An antibody Fv against TsaE from Orientia tsutsugamushi

A histidine on a helix marks this site on TsaE, the tRNA threonylcarbamoyladenosine biosynthesis protein of Orientia tsutsugamushi. Around it lie an asparagine on the same helix, a strand bearing aliphatic side chains, and a loop containing lysine and proline. All structures and binding outcomes described here are computational predictions, and none comes from an experiment.

Target sequence: MVEIKLGNRSATKAFAQHLAVNLKPGSIVTFSGDLGAGKTFICREIIRTICGMNTIVSSPTFNVLQKYQADNFAIYHFDLYRLRDSSEIYELGIEDAWQQNICLIEWPELIEAIIPRPYISIRITMNANLERIISVVNLL

Starting Fv: VH: QVQLVQSGAEVKKPGASVKVSCKAFGYTFTYYNIHWVRQAPGQGLEWVGWIYPLNGETNYAQKFQGRVTMTRDTSISTAYMELSRLRSDDTAVYYCARLDGIFGQLGIWGQGTMVTVSS VL: DIQMTQSPSSVSASVGDRVTIACRASESVSRFLNWYQQRPGKAPQLLIYAANKLQSGVPSRFSGSGSGTDFTLTINSLQPEDFATYYCQQFTFPTSTFGGGTKLEIK

Backbone model:
């Protein structure tokens, strides 16, 4: 586990861009932490870095999933906050998605047991100074 | 196997430009950043910059801003570094290296290209 | 710009010795610190990443420690092939900096 302190929004954006350049088809990244901690912001910056600065990134809140086309693969952006049962995720095609695509999964707790290894787990919290603390774990 | 193969040695005069190539083998070229690092004779390693081959985005060390241009040709899996307005202190071995993880580690290196700048 | 200072700039040692090389960053780089070995006439090779994680294929006599600003590379039971120059490298997106290097010579 590695902890990273990000002092402002610009530093958080730089971290997201760095994470993006380390992802490739088959990569899975999970994002946990409190509401408003910055999970969706980081996901959007990853998508814009890979798919282009003009990519319109909408929240997957009501649809649970949004897809973005990159070169020869897609980015699947999941927000599982409202998921009530892990079986629902299979109807969204998650198994096909994570074989040849990049999967960004917000609120992964309900499905953590089924996510294929390896993947990157990111936890985001705020300290007393309103700085973001990012925990990064490679789950092998 | 996974390797980076660079173009051959160059001899240039002050004021000229040089373009070094770095061809990738054994992996999908667009999935990994390529960094450029140079080493003057008898000196340490100096980071020059990186290119993200998927979209062509670059970042250069401040020292090289305005003189270095990094490009790529994804159809032949090749990265390029061009350095202009050469000076004698640009004499160095120039390496390309692949970014291999989130911590900035450079796991695969090319063999190096000697660039000699002399009058 | 984050400055990386290595010490010592050179060290003489014998086969079997334990050698410690230091690297100091001008500001915190967390665990974004990597170590490289360079033998004469060769490209650098990655030894340690994320301050203390051993790269695949690197002998266990190499170890790294530290976080933030102060980092150490340790070589236990020095072997003849370990006589080389060692570099630390920080990466704090979007830029990187190398230390000045430490040359390890046969005593």
């Amino acid at each position: 586990m590695v902890e990273i302190k990000l002092g402002n929004r610009s530093a958080t954006k730089a971290f997201a861009q760095h994470l993006a350049v380390n992802l490739k088809p088959g990569s899975i990244v999970t994002f946990s932490g409190d509401l408003g901690a910055g999970k969706t912001f980081i996901c959007r910056e990853i998508i814009r870095t890979i798919c282009g600065m003009n990519t319109i990134v909408s929240s997957p809140t009501f649809n649970v999933l949004q897809k973005y086309q990159a070169d020869n693969f897609a980015i699947y952006h999941f927000d599982l906050y409202r998921l009530r049962d892990s079986s629902e995720i299979y109807e969204l095609g998650i198994e096909d998605a994570w074989q040849q695509n990049i999967c960004l999964i917000e609120w992964p707790e309900l499905i953590e047991a089924i996510i294929p290894r390896p993947y990157i787990s990111i936890r985001i919290t705020m300290n007393a100074n309103l700085e973001r603390i990012i925990s990064v774990v490679n789950l092998l | 196997q996974v390797q980076l193969v660079q173009s051959g040695a160059e001899v240039k005069k002050p004021g000229a430009s040089v373009k070094v190539s770095c061809k990738a083998f054994g992996y999908t070229f667009t999935y990994y950043n390529i960094h450029w690092v140079r080493q003057a004779p008898g000196q340490g390693l100096e980071w020059v910059g990186w290119i993200y081959p998927l979209n062509g985005e670059t970042n250069y060390a401040q020292k090289f801003q305005g003189r270095v241009t990094m490009t790529r040709d994804t159809s032949i899996s090749t990265a390029y570094m061009e350095l202009s307005r050469l000076r004698s202190d640009d004499t160095a071995v120039y390496y390309c290296a692949r970014l291999d993880g989130i911590f900035g580690q450079l796991g695969i290196w090319g063999q190096g290209t000697m660039v000699t700048v002399s009058s | 710009d984050i400055q990386m200072t290595q010490s010592p700039s050179s060290v003489s040692a014998s086969v079997g010795d334990r050698v410690t090389i230091a690297c100091r960053a001008s500001e915190s780089v967390s665990r974004f610190l990597n170590w490289y070995q360079q033998r004469p006439g060769k490209a650098p090779q990655l030894l340690i990443y994320a301050a203390n994680k051993l790269q695949s294929g690197v002998p266990s006599r190499f170890s790294g420690s530290g976080s933030g600003t102060d980092f150490t590379l340790t070589i236990n039971s020095l072997q003849p092939e370990d006589f080389a120059t060692y570099y630390c490298q920080q990466f704090t997106f979007p830029t990187s900096t190398f230390g000045g290097g430490t040359k390890l010579e046969i005593k």

Residues are numbered sequentially along each chain, not by an antibody scheme. At the start, the histidine, target H18, meets light-chain F32, F91 and F93, and the backbone of heavy-chain I102 hydrogen-bonds to target H18 and N22. Heavy-chain N33 and Y52 rest on target V21. Each candidate is made from and compared with the reference, the best design up to that point.

Light-chain F32Y is predicted to bind far better than the starting design. In CDR-L1, the phenylalanine touches target I4 and H18, and the tyrosine only H18. Heavy-chain I102 loses its backbone hydrogen bond to target N22 but settles against H18 and V136, while the light-chain F91 backbone gains a bond to target H18. The benefit may come from this reseating around the histidine. The candidate becomes the reference.

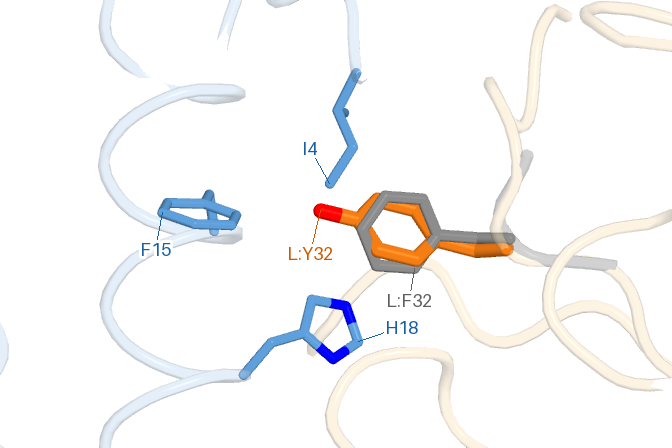
Light-chain F32Y near target I4, F15 and H18, with the old binder laid onto the new pose (old side chain gray, new orange, target blue). The close-ups each come from a single predicted structure, whose polar contacts are dashed; the text follows the consensus of the predictions, so the two can differ.

With heavy-chain L99E + light-chain R31K, predicted binding goes up. In CDR-H3, a leucine that only grazes target V21 and N22 becomes a glutamate that hydrogen-bonds to H18 and N22, plausibly a better match for these polar side chains. The lysine keeps the arginine's contact with target V2. Light-chain Y32 shifts from target H18 to I4, and the histidine also loses its packing with heavy-chain I102 and its bond to light-chain F91. Both changes are carried forward, their separate contributions unknown.

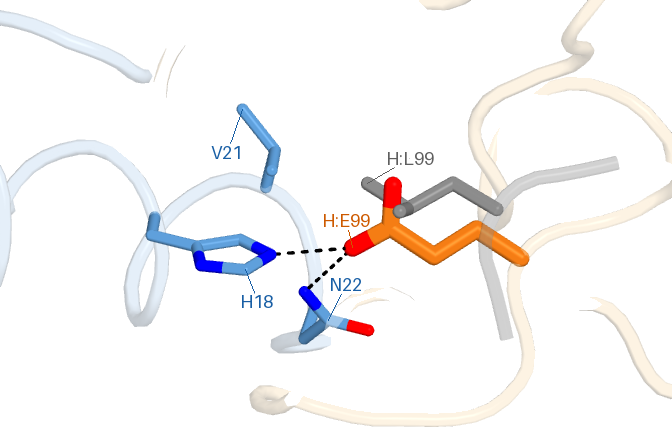
Heavy-chain L99E beside target H18, V21 and N22.

Modelled binding after heavy-chain Y31V + F103L is far worse than that of the reference. Heavy-chain Y31 in CDR-H1 normally lies against target K24 and P25, and heavy-chain F103 in CDR-H3 against target V2 and I4. Smaller side chains may cover these surfaces poorly, but the candidate cannot be placed reliably, and neither change can be singled out.

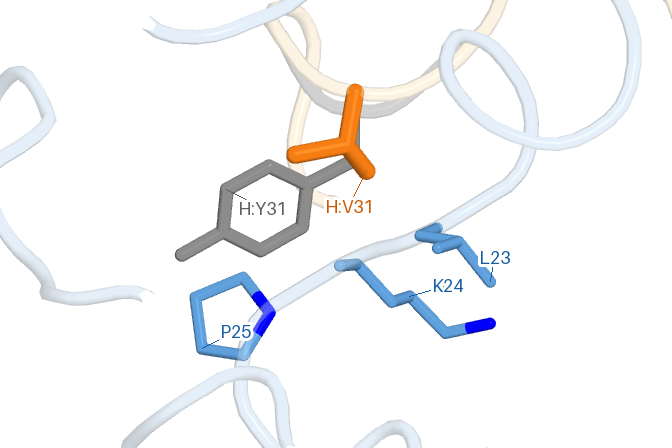
Heavy-chain Y31V, laid onto the reference pose, near target L23, K24 and P25.

In this Fv, heavy-chain E99S + I102L greatly reduces computed binding. In the reference, the glutamate bonds to target H18 and N22, while the isoleucine touches L19 and N22 and bonds to H18 through its backbone. Serine's shorter reach or leucine's different branching could disturb this arrangement, though no dependable complex emerges to show how.

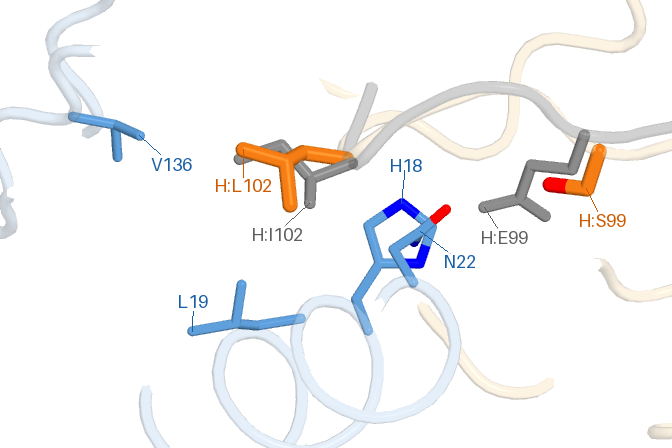
Heavy-chain E99S + I102L with target H18, L19, N22 and V136.

In the predictions, heavy-chain F103N appears to compromise binding severely. The phenylalanine covers target V2 and I4, whereas the asparagine's contacts are uncertain because the binding mode is unresolved. A small polar amide is probably a poor partner for this hydrophobic patch.

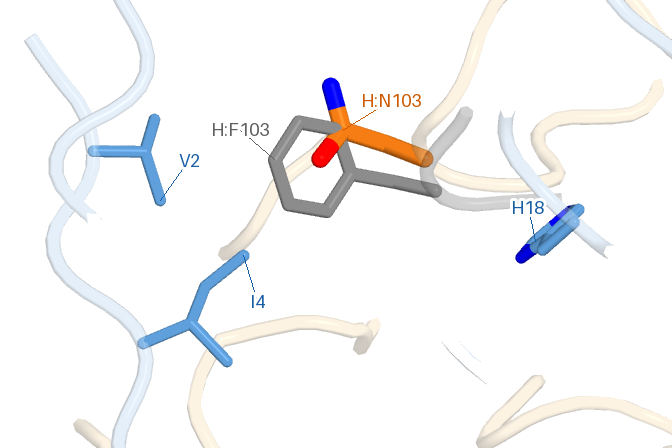
Heavy-chain F103N, laid onto the reference pose, near target V2, I4 and H18.

The light-chain K31I change lowers predicted affinity. Isoleucine keeps the lysine's contact with target V2 and adds I4, while light-chain Y32 and F93 pick up target H18 and V21, respectively. However, heavy-chain E99 loses its hydrogen bond to target H18, a loss that may outweigh the added packing.

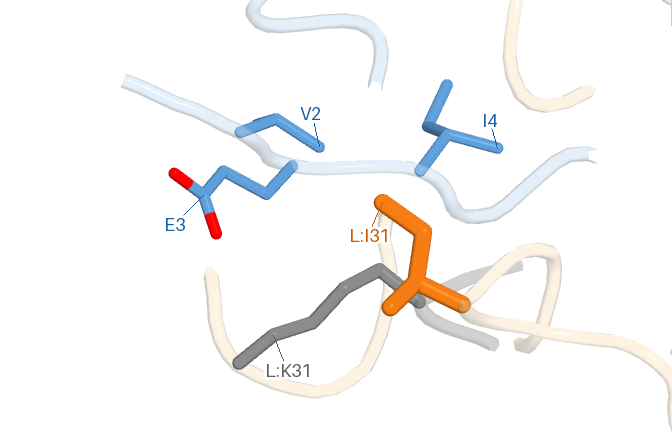
Light-chain K31I beside target V2, E3 and I4.

Modelling places heavy-chain G104Y far below the reference. This CDR-H3 glycine just brushes target H18, and the tyrosine candidate has no trustworthy orientation on the target. There may be no room for a ring, or the loop may need glycine's backbone freedom.

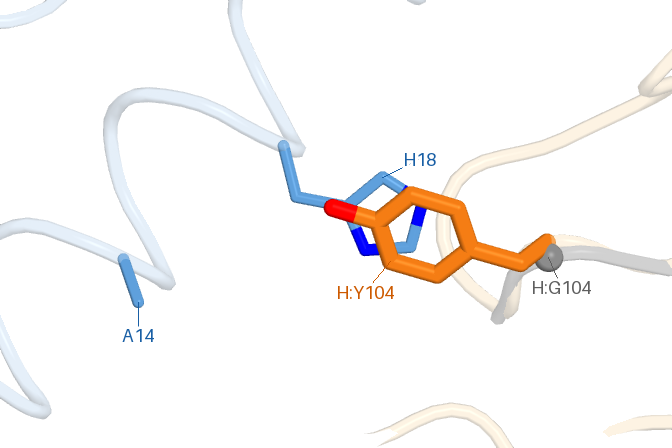
Heavy-chain G104Y, laid onto the reference pose, near target A14 and H18.

With heavy-chain E57L, expected binding rises. The CDR-H2 glutamate has no persistent target contact, and the leucine makes only a glancing one with target T49. Removing an unpaired charge at the rim may help, but so light a contact explains little. This candidate is the new reference.

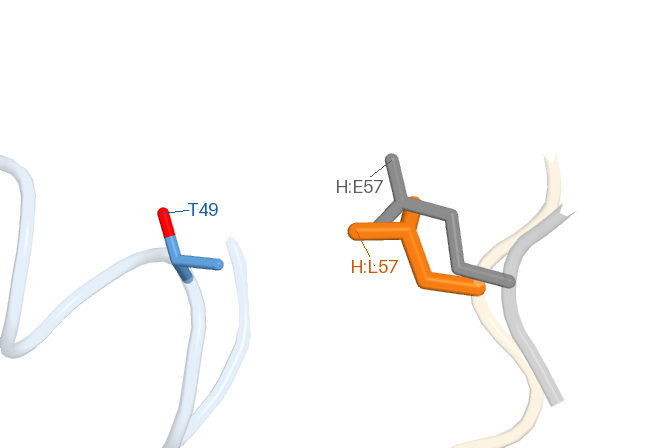
Heavy-chain E57L beside target T49.

Predicted binding after heavy-chain Y31M is much weaker than that of the reference. Methionine retains the tyrosine's contacts with target K24 and P25 and adds F73, while light-chain K31 loses target V2. A flat ring may fit against lysine and proline better than a flexible chain does, even one that reaches more residues.

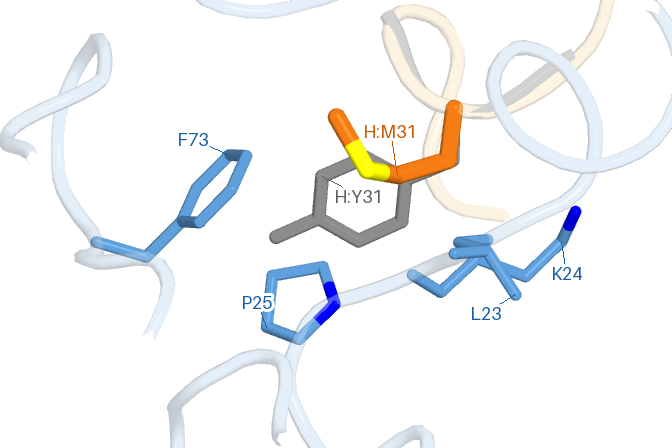
Heavy-chain Y31M with target L23, K24, P25 and F73.

Heavy-chain I102Y + F103E sharply reduces modelled binding. A bulky ring replaces the isoleucine at target H18, L19 and N22, and a charge replaces the phenylalanine on target V2 and I4. Both crowding and an acid on a nonpolar surface are plausible causes, but the modelled complex is too uncertain to distinguish them.

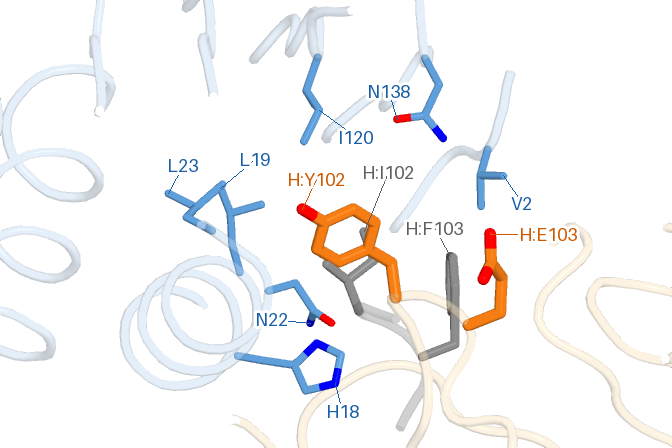
Heavy-chain I102Y + F103E with target residues including V2, H18, L19 and N22.

By computation, heavy-chain Y31T + light-chain K31Q appears to weaken binding. Threonine keeps target K24 and P25, adding F73 and a hydrogen bond from its own backbone to K24, and heavy-chain L54 gains target I50. The glutamine, however, only skims target V2, on which the lysine rests. The cost could lie in the missing ring, the looser strand contact or both.

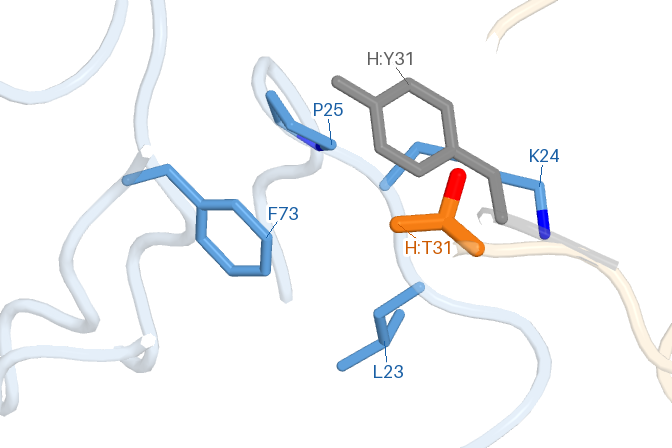
Heavy-chain Y31T with target L23, K24, P25 and F73.

The heavy-chain E99S change alone greatly compromises predicted affinity. The glutamate's hydrogen bonds to target H18 and N22 give way to a faint contact with N22, and the heavy-chain G101 backbone also loses its bond to that asparagine. Serine is polar but seems too short to sustain this network. This change could by itself account for the earlier result with heavy-chain E99S + I102L.

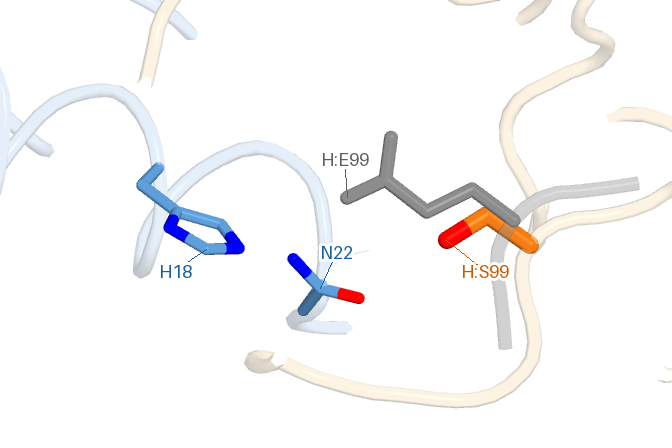
Heavy-chain E99S beside target H18 and N22.

Modelling puts light-chain T95P about level with the reference, which is retained. Neither side chain at this CDR-L3 position steadily touches the target. Heavy-chain W50 and Y52 gain target Q17 and I50, respectively, and light-chain S30 bonds to the target E3 backbone. Meanwhile heavy-chain I102 loses target L19 and light-chain F93 loses target Q17, so the shifts may cancel.

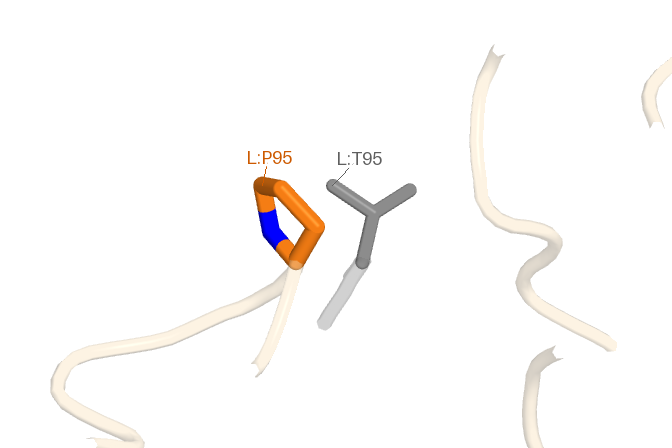
Light-chain T95P, with no target residue near enough to draw.

With heavy-chain Y31R + D100T, computed binding falls steeply. The pair removes the ring on target K24 and P25 and a CDR-H3 aspartate in marginal contact with target N22. Arginine might repel the target lysine, or the aspartate might support its own loop, but without a reliable structure both ideas remain conjecture.

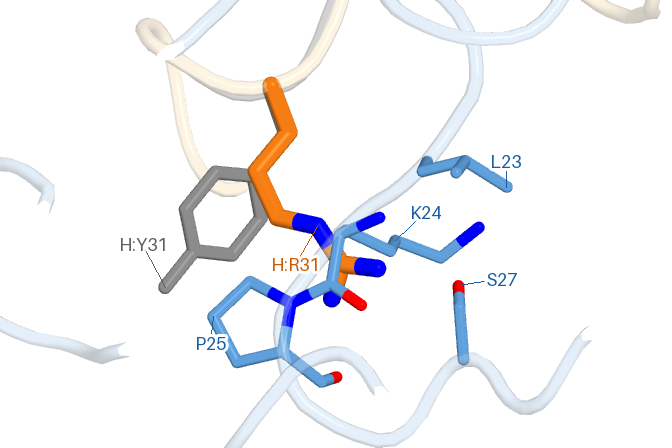
Heavy-chain Y31R, laid onto the reference pose, near target L23, K24, P25 and S27.

Expected binding after heavy-chain Y32Q + F103Y is poorer than that of the reference. The CDR-H1 glutamine gives up a light contact with target K24, although heavy-chain Y31 gains target F73. The new tyrosine keeps target V2 but loses I4, perhaps because its hydroxyl suits the nonpolar patch poorly. Either change could be responsible.

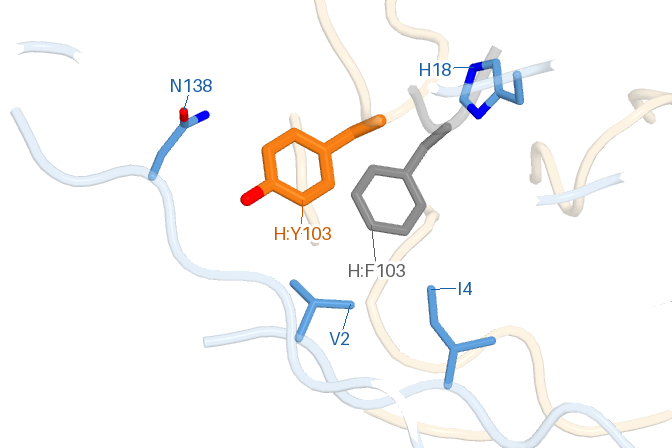
Heavy-chain F103Y with target V2, I4, H18 and N138.

In this Fv, heavy-chain Y32E strongly reduces predicted binding. The tyrosine scarcely meets target K24, whereas the glutamate forms a salt bridge with it, so the contacts do not explain the result. Exposed salt bridges often contribute little, and the ring may help support the antibody's loops.

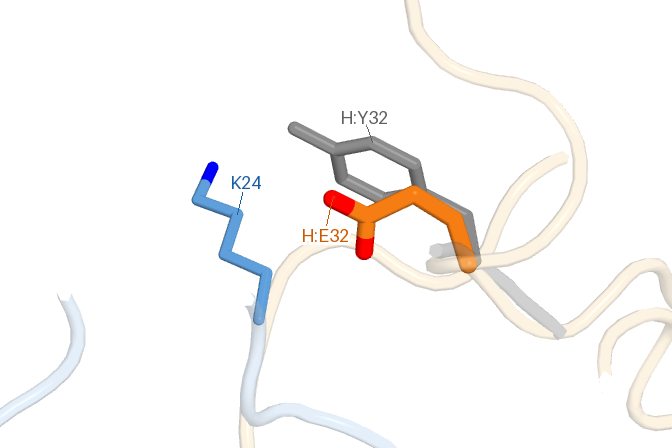
Heavy-chain Y32E beside target K24.

In the model, heavy-chain I102S appears to impair binding. Serine preserves the backbone hydrogen bond to target H18 and the contact with N22 but no longer reaches L19. The isoleucine's hydrophobic bulk therefore seems to contribute beyond what its backbone supplies.

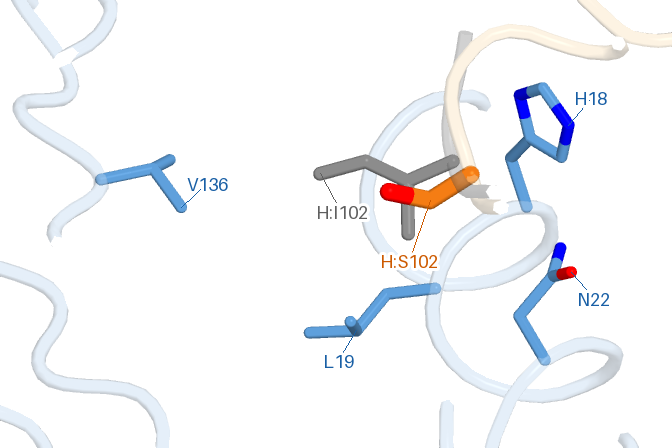
Heavy-chain I102S with target H18, L19, N22 and V136.

The best design overall carries heavy-chain E57L + L99E and light-chain R31K + F32Y. It is predicted to bind far better than the starting Fv, and its interface is modelled with confidence.

Final Fv: VH: QVQLVQSGAEVKKPGASVKVSCKAFGYTFTYYNIHWVRQAPGQGLEWVGWIYPLNGLTNYAQKFQGRVTMTRDTSISTAYMELSRLRSDDTAVYYCAREDGIFGQLGIWGQGTMVTVSS VL: DIQMTQSPSSVSASVGDRVTIACRASESVSKYLNWYQQRPGKAPQLLIYAANKLQSGVPSRFSGSGSGTDFTLTINSLQPEDFATYYCQQFTFPTSTFGGGTKLEIK

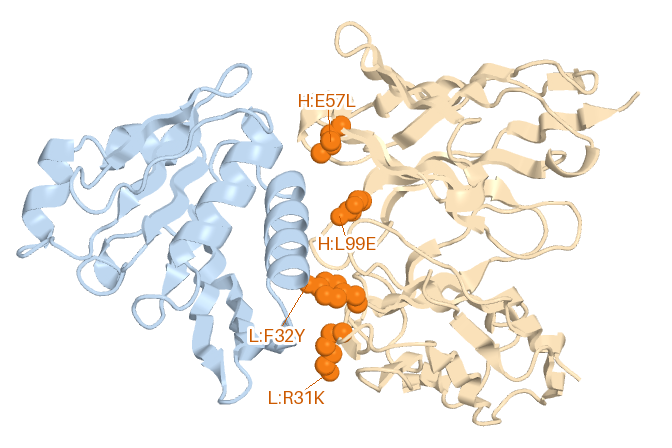
The final complex, with the target pale blue, the Fv pale orange and the side chains that differ from the start as orange spheres.

The predictions favor a binder that hydrogen-bonds to target H18 and N22 and surrounds them with well-fitted packing. CDR-H3 carries the center, with glutamate at heavy-chain 99 for reach and polarity, backbone bonds from heavy-chain G101 and I102, the latter's hydrophobic side chain on target L19, and heavy-chain F103 over target V2 and I4. On one flank, tyrosine at heavy-chain 31 is preferred against target K24 and P25. On the other, light-chain K31 and Y32 meet the strand, while light-chain F91 and F93, never varied, lie against the histidine. At the rim, leucine is favored over glutamate at heavy-chain 57.

The predictions disfavor serine at heavy-chain 99 or 102, a small polar residue at 103, bulk at 104, and loss of the heavy-chain tyrosines at 31 and 32. Extra contacts, even a salt bridge, do not improve predicted binding when they come at the expense of those rings or of the glutamate's hydrogen bonds.